The target is the helical backbone metal receptor from Bacteria.

Target sequence: KENLITPNPKLRACYLIWKDPYMTVGADTFIHDMLSHCGFENVFGNQLRYPVITVDDIRKANPSHLFLSSEPYPFSEKHIEALQKEFPITNIQFV

Starting nanobody, numbered sequentially along the chain: EVQLLESGGGLVQPGGSLRLSCAASGRTFGIIAMAWFRQAPGKERELVSEILGNTSITYADSVKGRFTISRDNSKNTLYLQMNSLKPEDTAVYYCNAIRVSNLRAYEYWGQGTLVTVSS

Co-folded model of the target and the binder:
């Protein structure tokens, strides 16, 4: 775009597809490509398939956005509430 | 333990069709994702299509509109219908499954089935 002389930093995201254990998306997934297409950096984009991660792994990666899928794991509002306590300033959304 | 066995590969002319099957056996409860990957000679293995969960189906851009992934849960079998085949579709096609059980994640690969598209 003409108005982008200096590119804006990408927003940093973690995308969860499972709980117990938490599982995220790696670089060789369609969701990773979708995140990039939407202007997000996948904070776990250095990994492959659907790696298992912990709350501490998410905290260290420090994403600004945390996306929760509707499947395969049926994340709900209680899961947002629990994660918001762990990540008070993170934008947490269903996708 | 899950075992994945691919079949349906072969030699086909450009423009032809093949249907690949992946029969899953063993402890198949808890499978949360099934996918087709392919690896052409001298290239990295690449994701072709995937069913994530029950309904989230996605295709690589290079096969969209030509390939259709589907699953028959009564037979624990994943399919890939490949139409309008091109020489660049030549590869070994692999079935992949992700299973979760007892708070652990497991990944399984089949041995692959060769697809050759040539005149």

Nothing here is measured in an assay; all structures and effects on binding are computed predictions.

Step 1. Grafting phenylalanine 29 to serine, asparagine 54 to alanine and threonine 58 to lysine onto the starting nanobody leaves its predicted grip about the same. Lys58 keeps threonine's contact with target Phe30, adds Thr29 and forms a salt bridge with Asp33. Ala54 retains a backbone hydrogen bond to target Glu71, and position 29 stays off the interface. Binder Ala33 and Leu52 gain packing while Leu47 and Glu50 lose some, so the changes may cancel. The starting sequence remains the working design.

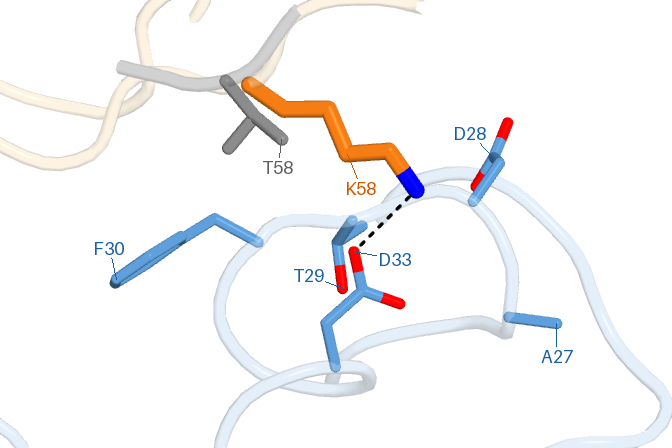
Threonine 58 to lysine near target Thr29, Phe30 and Asp33, with the old side chain gray, the new one orange and target residues blue. These views use one predicted model apiece and draw its polar contacts as dashes; the text counts only contacts that most of the models share.

Step 2. Against the target, the variant with leucine 52 to valine, glycine 53 to alanine and isoleucine 98 to valine is predicted to perform far worse than the working design. No reliable pose emerges. Leu52 had rested on target Pro72 and Ile98 on target Tyr50, so the shorter valines may fall short, while alanine may crowd the CDR2 turn.

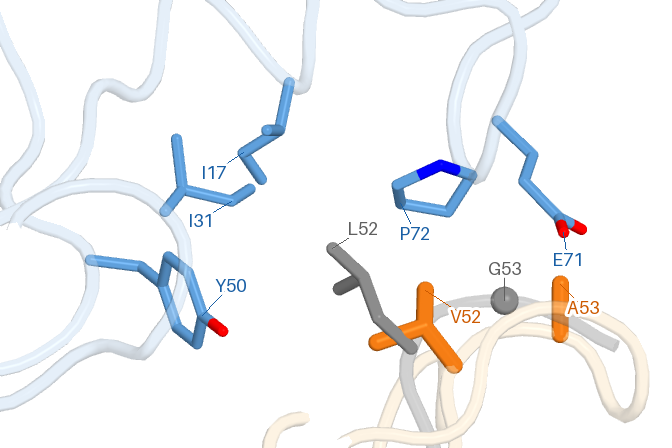
Leucine 52 to valine and glycine 53 to alanine, overlaid on the earlier pose near target Glu71 and Pro72.

Step 3. When threonine 55 to serine, serine 56 to isoleucine and leucine 103 to serine are applied, binding is expected to strengthen. Ser55 preserves the hydrogen bonds to target Glu71, whereas Ile56 gives up serine's and simply packs against that residue. Ser103 largely releases target Asp20. Binder Phe37 gains target Asp28, and binder Glu107 loses its salt bridge to target Arg49. These contacts do not readily explain the gain. This variant becomes the working design.

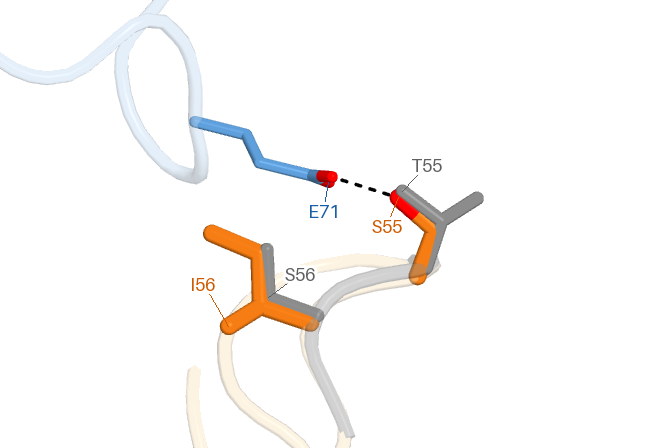
Threonine 55 to serine and serine 56 to isoleucine beside target Glu71.

Step 4. According to the prediction, leucine 52 to isoleucine, isoleucine 98 to methionine and arginine 104 to tyrosine make the binder far worse at holding the target. Ile52 keeps leucine's current partners, target Tyr50 and Pro72, and adds Ile31. Met98 still meets target Tyr50, and position 104 still only grazes target Pro21. With so much preserved, the contacts leave the loss unexplained.

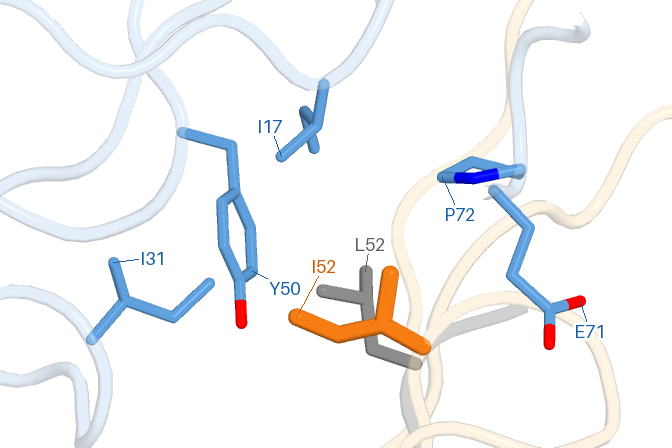
Leucine 52 to isoleucine among target Ile31, Tyr50 and Pro72.

Step 5. The computed outcome of isoleucine 32 to serine, glycine 53 to aspartate and glutamate 107 to lysine is a large loss of binding. The binder cannot be placed with confidence. Serine probably cannot replace Ile32 against the nonpolar surfaces of target Trp18, Met23 and Pro72. Repulsion may contribute too, since Asp53 would lie near target Glu71 and Lys107 near target Arg49.

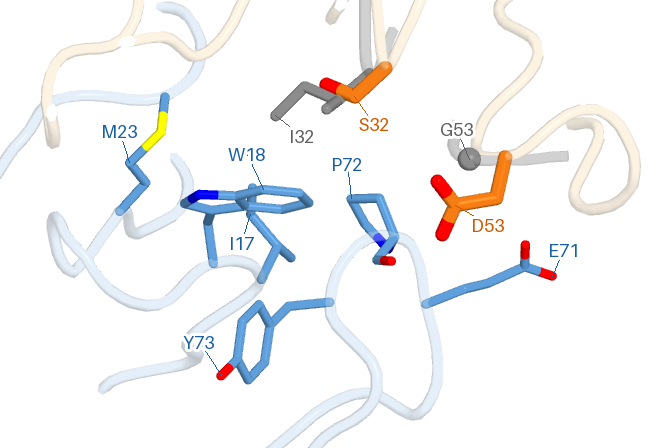
Isoleucine 32 to serine and glycine 53 to aspartate, overlaid on the earlier pose near target Trp18, Met23 and Glu71.

Step 6. In this binder, glutamate 50 to arginine, leucine 52 to tyrosine and arginine 104 to serine sharply reduce predicted binding. The pose becomes uncertain. Binder Glu50 had formed a salt bridge with target Arg49 and a hydrogen bond with target Tyr50, and arginine plausibly turns that charge attraction into repulsion. Tyrosine may also fit poorly in the space Leu52 occupied.

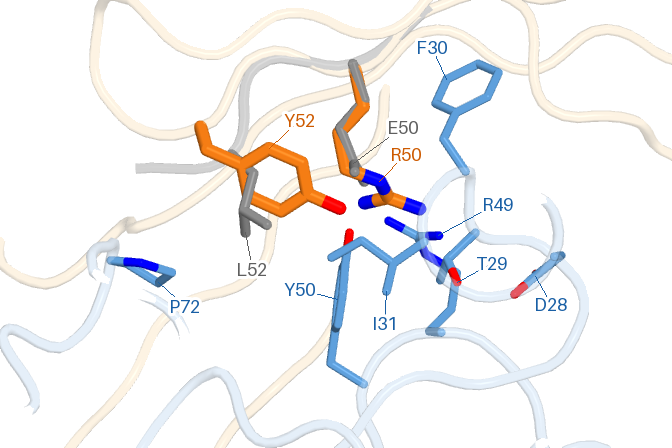
Leucine 52 to tyrosine and glutamate 50 to arginine, overlaid on the earlier pose near target Arg49, Tyr50 and Pro72.

Step 7. Grafting serine 55 to threonine, isoleucine 56 to glycine and serine 103 to leucine onto the working design loosens its modelled grip. Thr55 keeps the hydrogen bonds to target Glu71 and Leu103 regains target Asp20, but Gly56 hardly reaches Glu71. The loss suggests that a side chain at 56 is useful, although the two reversions to starting residues may share responsibility.

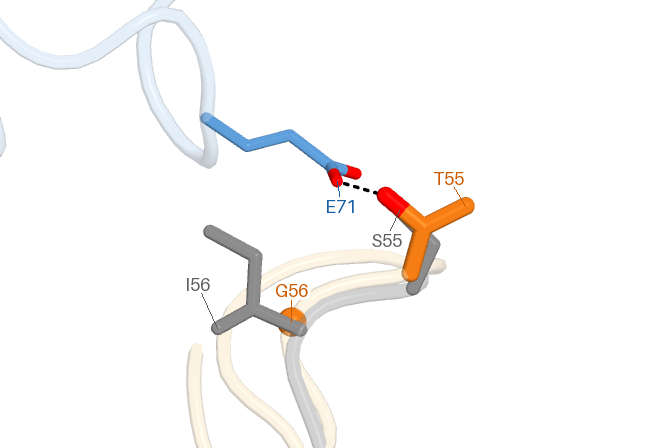
Serine 55 to threonine and isoleucine 56 to glycine beside target Glu71.

Step 8. Against the target, the variant with asparagine 54 to alanine, threonine 58 to lysine and asparagine 102 to glutamate is predicted to outperform the working design. Where threonine met only target Phe30, the longer Lys58 lies along Asp28, Thr29 and Phe30, hydrogen bonds to the Asp28 backbone and pairs its charge with Asp33. Binder Ile56 gains target Phe30 and Ile31, and Leu52 gains target Ile17, while framework residues Phe37 and Leu47 lose contacts.

Ala54 keeps its backbone bond, and Glu102 has no lasting partner. The same substitutions at 54 and 58 appear in step 1 without a gain, so their value may depend on their company, perhaps Ile56. This variant becomes the working design.

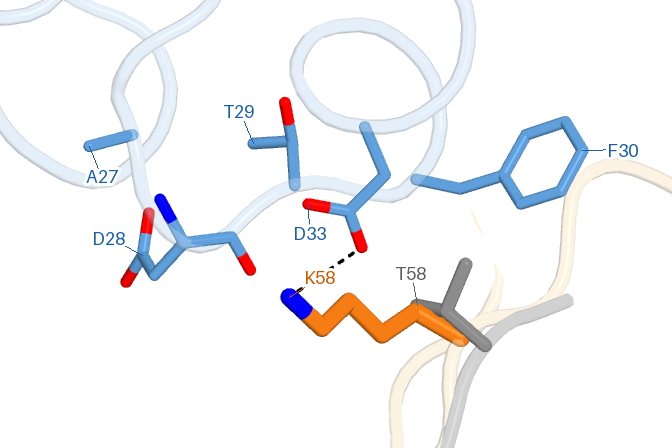
Threonine 58 to lysine near target Asp28, Phe30 and Asp33, with the old binder overlaid on the new pose.

Step 9. When isoleucine 32 to tyrosine, asparagine 96 to arginine and valine 100 to threonine are applied, binding is expected to weaken greatly. No dependable complex results. Ile32 and Val100 had both covered target Trp18 and Met23, a greasy patch that may not suit new hydroxyl groups or altered shapes. Arg96 would also bring positive charge close to target Arg49.

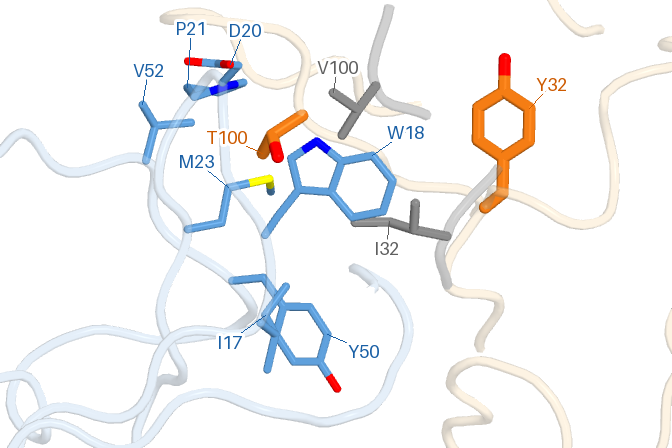
Valine 100 to threonine and isoleucine 32 to tyrosine, overlaid on the earlier pose near target Trp18 and Met23.

Step 10. According to the prediction, isoleucine 56 to glutamine, lysine 58 to asparagine and valine 100 to phenylalanine make the binder much worse at holding the target. Gln56 gains hydrogen bonds to target Glu71 but leaves Phe30 and Ile31. Short, neutral Asn58 loses the salt bridge and retains only target Phe30, while Phe100 keeps target Trp18 but loses Met23. The new hydrogen bonds apparently cannot compensate.

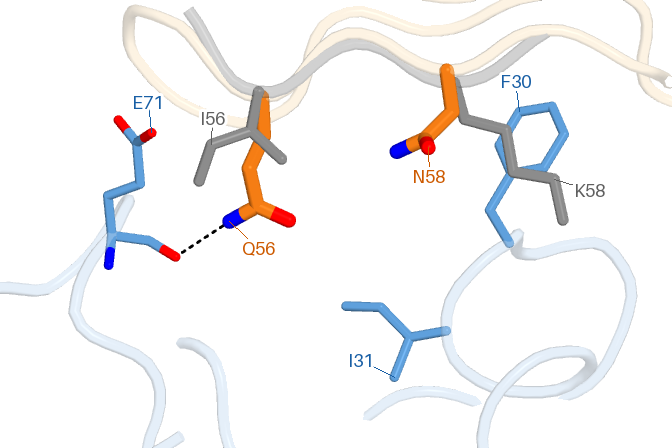
Lysine 58 to asparagine and isoleucine 56 to glutamine near target Phe30, Ile31 and Glu71, with the old binder overlaid.

Step 11. The predicted outcome of glutamate 50 to arginine, serine 55 to tyrosine and arginine 104 to glycine is a severe loss of binding. As in step 6, arginine at binder position 50 comes with an unresolved pose, consistent with repulsion from target Arg49. Bulky Tyr55 may also disrupt serine's hydrogen bond to target Glu71.

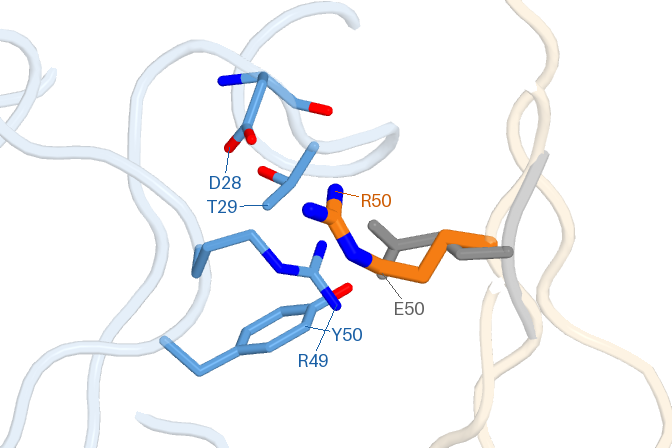
Glutamate 50 to arginine, overlaid on the earlier pose near target Arg49 and Tyr50.

Step 12. In this binder, leucine 52 to glutamate, serine 55 to glycine and serine 103 to alanine greatly reduce computed binding. No trustworthy pose remains. Glu52 would put a charge where leucine nestles among target Ile17, Tyr50 and Pro72, which is probably costly. Gly55 also lacks a hydroxyl to offer target Glu71.

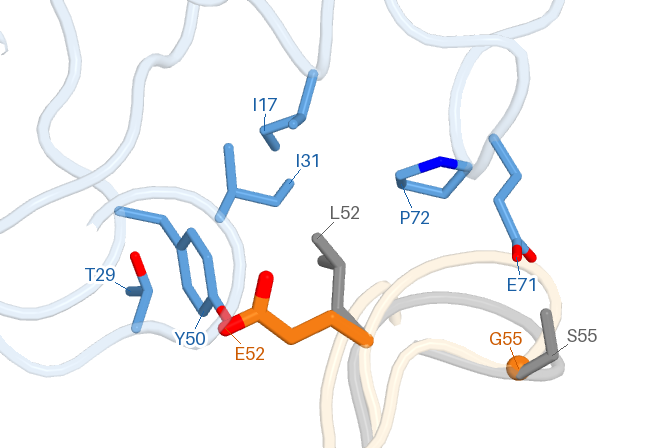
Leucine 52 to glutamate and serine 55 to glycine, overlaid on the earlier pose near target Ile17, Tyr50 and Glu71.

Step 13. Grafting glycine 53 to serine, isoleucine 56 to arginine and valine 100 to leucine onto the working design loosens its predicted grip drastically. The placement is unreliable, so only the old contacts offer clues. Each substitution adds bulk, which may crowd target Glu71 and Pro72 beside Ser53, target Phe30 and Ile31 beside Arg56, or target Trp18 and Met23 beside Leu100.

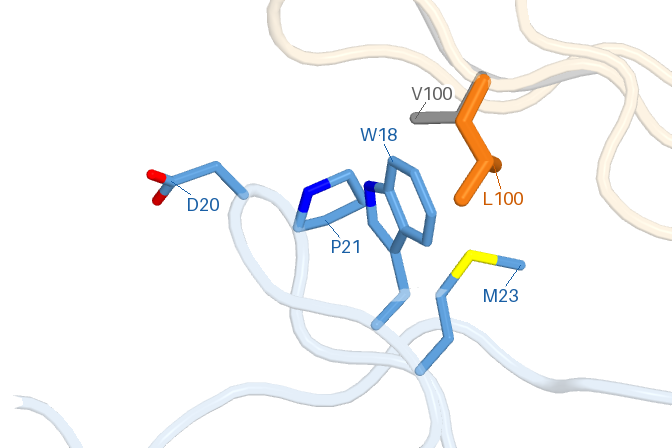
Valine 100 to leucine, overlaid on the earlier pose near target Trp18 and Met23.

Step 14. Against the target, the variant with leucine 52 to isoleucine, glycine 53 to methionine and serine 103 to threonine is predicted to fare far worse than the working design. It finds no convincing pose. Gly53 only skims target Glu71 and Pro72, yet it may allow a backbone shape or close approach that any side chain would disturb. Ile52, also present in step 4, may contribute.

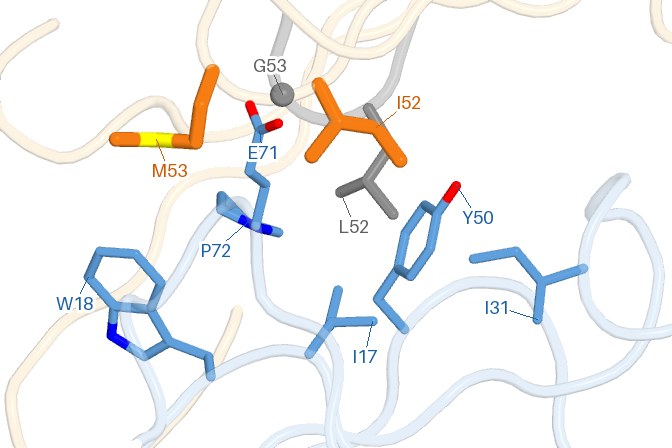
Leucine 52 to isoleucine and glycine 53 to methionine near target Tyr50, Glu71 and Pro72.

Step 15. When leucine 52 to methionine, glycine 53 to arginine and valine 100 to phenylalanine are applied, the hold on the target is expected to weaken sharply. The complex is again poorly defined. Met52 and Phe100 remain hydrophobic but may match target Pro72 and Trp18, respectively, less well, and Arg53 puts a long side chain into the turn that seems to need glycine.

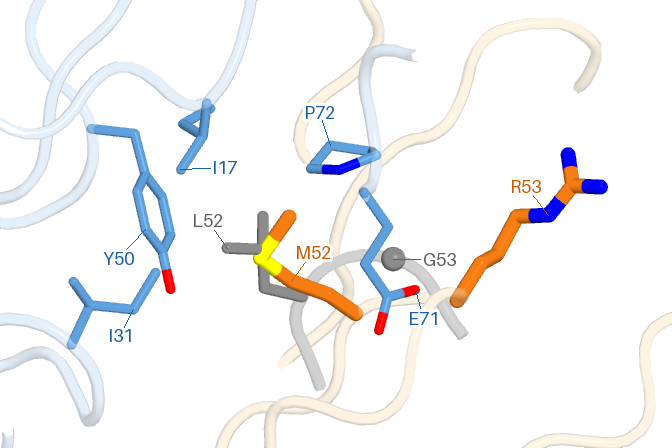
Leucine 52 to methionine and glycine 53 to arginine, overlaid on the earlier pose near target Ile17, Glu71 and Pro72.

Step 16. According to the prediction, leucine 52 to phenylalanine, isoleucine 56 to tyrosine and alanine 105 to tyrosine leave the binder far less able to hold the target. Phe52 adds target Ile31, Tyr105 adds target Val52 alongside Met23, and Tyr56 loses target Glu71. The contacts do not account for so large a drop, though the aromatic rings may strain the fit.

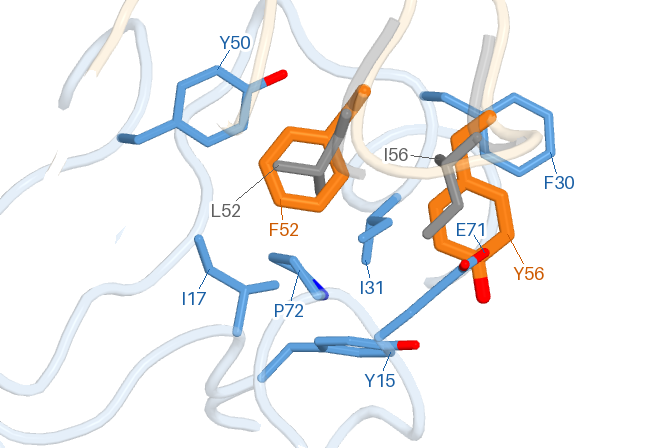
Leucine 52 to phenylalanine and isoleucine 56 to tyrosine among target Ile17, Phe30, Ile31 and Pro72.

Step 17. The modelled outcome of alanine 33 to serine, lysine 58 to arginine and serine 103 to phenylalanine is a loss of binding. Arg58 reproduces lysine's contacts, salt bridge included, and Phe103 gains target Asp20. However, the more polar Ser33 scarcely meets target Tyr50, where alanine had packed, and binder Ile56 loses target Ile31. That lost packing may explain the decline.

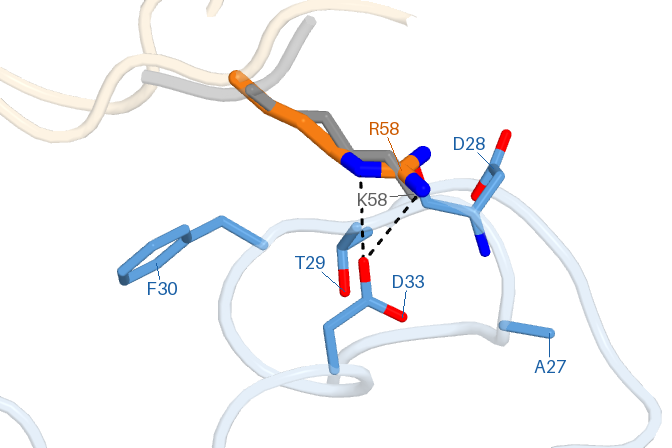
Lysine 58 to arginine near target Asp28, Phe30 and Asp33.

Step 18. In this binder, phenylalanine 29 to serine, glutamate 50 to aspartate and serine 101 to tyrosine boost predicted binding. Asp50 keeps the salt bridge to target Arg49 and the hydrogen bond and packing with target Tyr50. Positions 29 and 101 make no stable contact before or after, and Lys58 loses its bond to the backbone of target Asp28. The shorter acid may fit better, but the contacts show no clear cause. All three substitutions enter the working design.

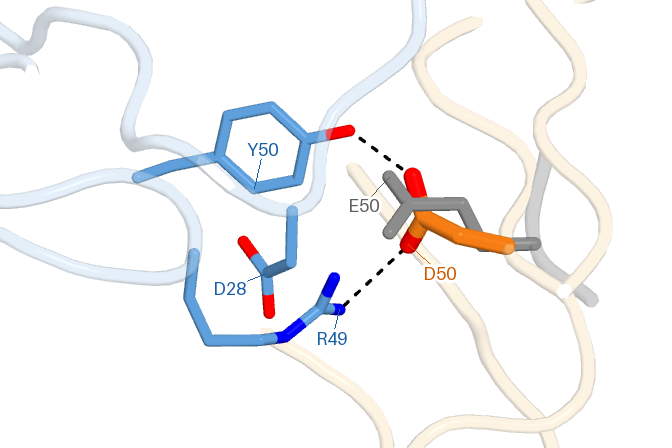
Glutamate 50 to aspartate near target Asp28, Arg49 and Tyr50.

Step 19. Grafting alanine 33 to leucine, serine 55 to glycine and isoleucine 57 to glutamine onto the working design greatly loosens its predicted grip. Leu33 still touches target Tyr50, but binder Asp50 loses its hydrogen bond and packing there, perhaps through crowding. Gly55 forfeits the hydrogen bonds to target Glu71, Gln57 loses a marginal contact with target Phe30, and Ile56 leaves target Ile31. The working design is unchanged.

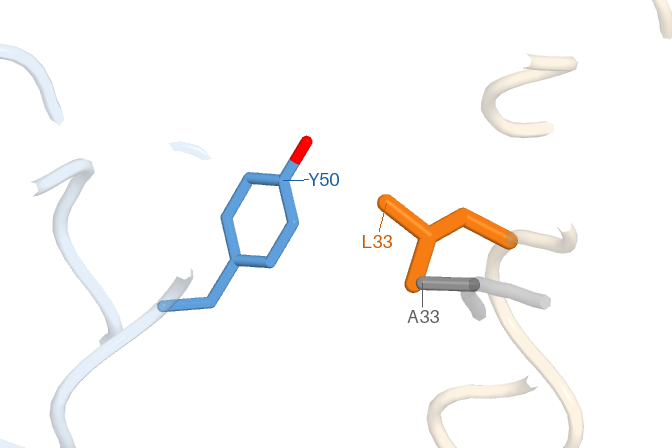
Alanine 33 to leucine beside target Tyr50.

The best design overall combines the substitutions from steps 3, 8 and 18. It is predicted to bind far better than the starting nanobody, and its interface is modelled with confidence.

Final sequence: EVQLLESGGGLVQPGGSLRLSCAASGRTSGIIAMAWFRQAPGKERELVSDILGASIIKYADSVKGRFTISRDNSKNTLYLQMNSLKPEDTAVYYCNAIRVYESRAYEYWGQGTLVTVSS

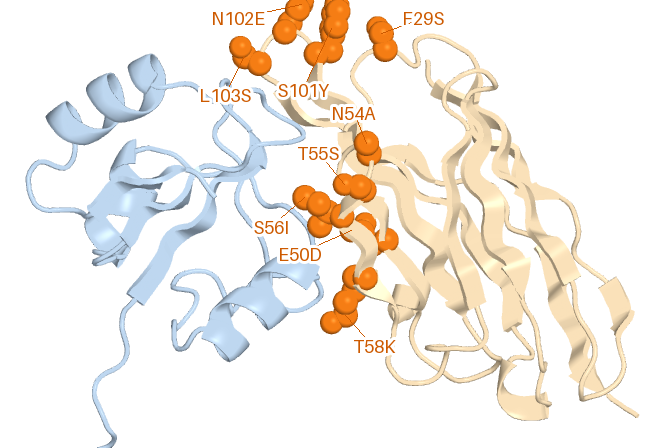
The final complex, with the target pale blue, the binder pale orange and side chains that differ from the start as orange spheres.

The predictions favor a binder that combines well-placed charges with modestly sized hydrophobic side chains, although substitutions always come in groups here, so each preference is an inference. In CDR2, they favor an acid at 50 facing target Arg49 and Tyr50, lysine at 58 reaching target Asp33, and a small hydroxyl residue at 55 that joins the backbone of 54 in holding target Glu71. Leu52 suits target Ile17, Tyr50 and Pro72, while Ile56 covers target Phe30 and Ile31. From the other loops, Ile32, Val100 and Ala105 cover the patch around target Trp18 and Met23, and Ala33 and Ile98 rest against target Tyr50.

The predictions argue against replacing binder Gly53 or Leu52, even conservatively, and against arginine at 50, glycine at 55 or 56, and bulkier or more polar residues at 32, 33, 56 and 100. Extra contacts alone do not ensure better predicted binding; this target appears to reward side chains that match its local shape and charge.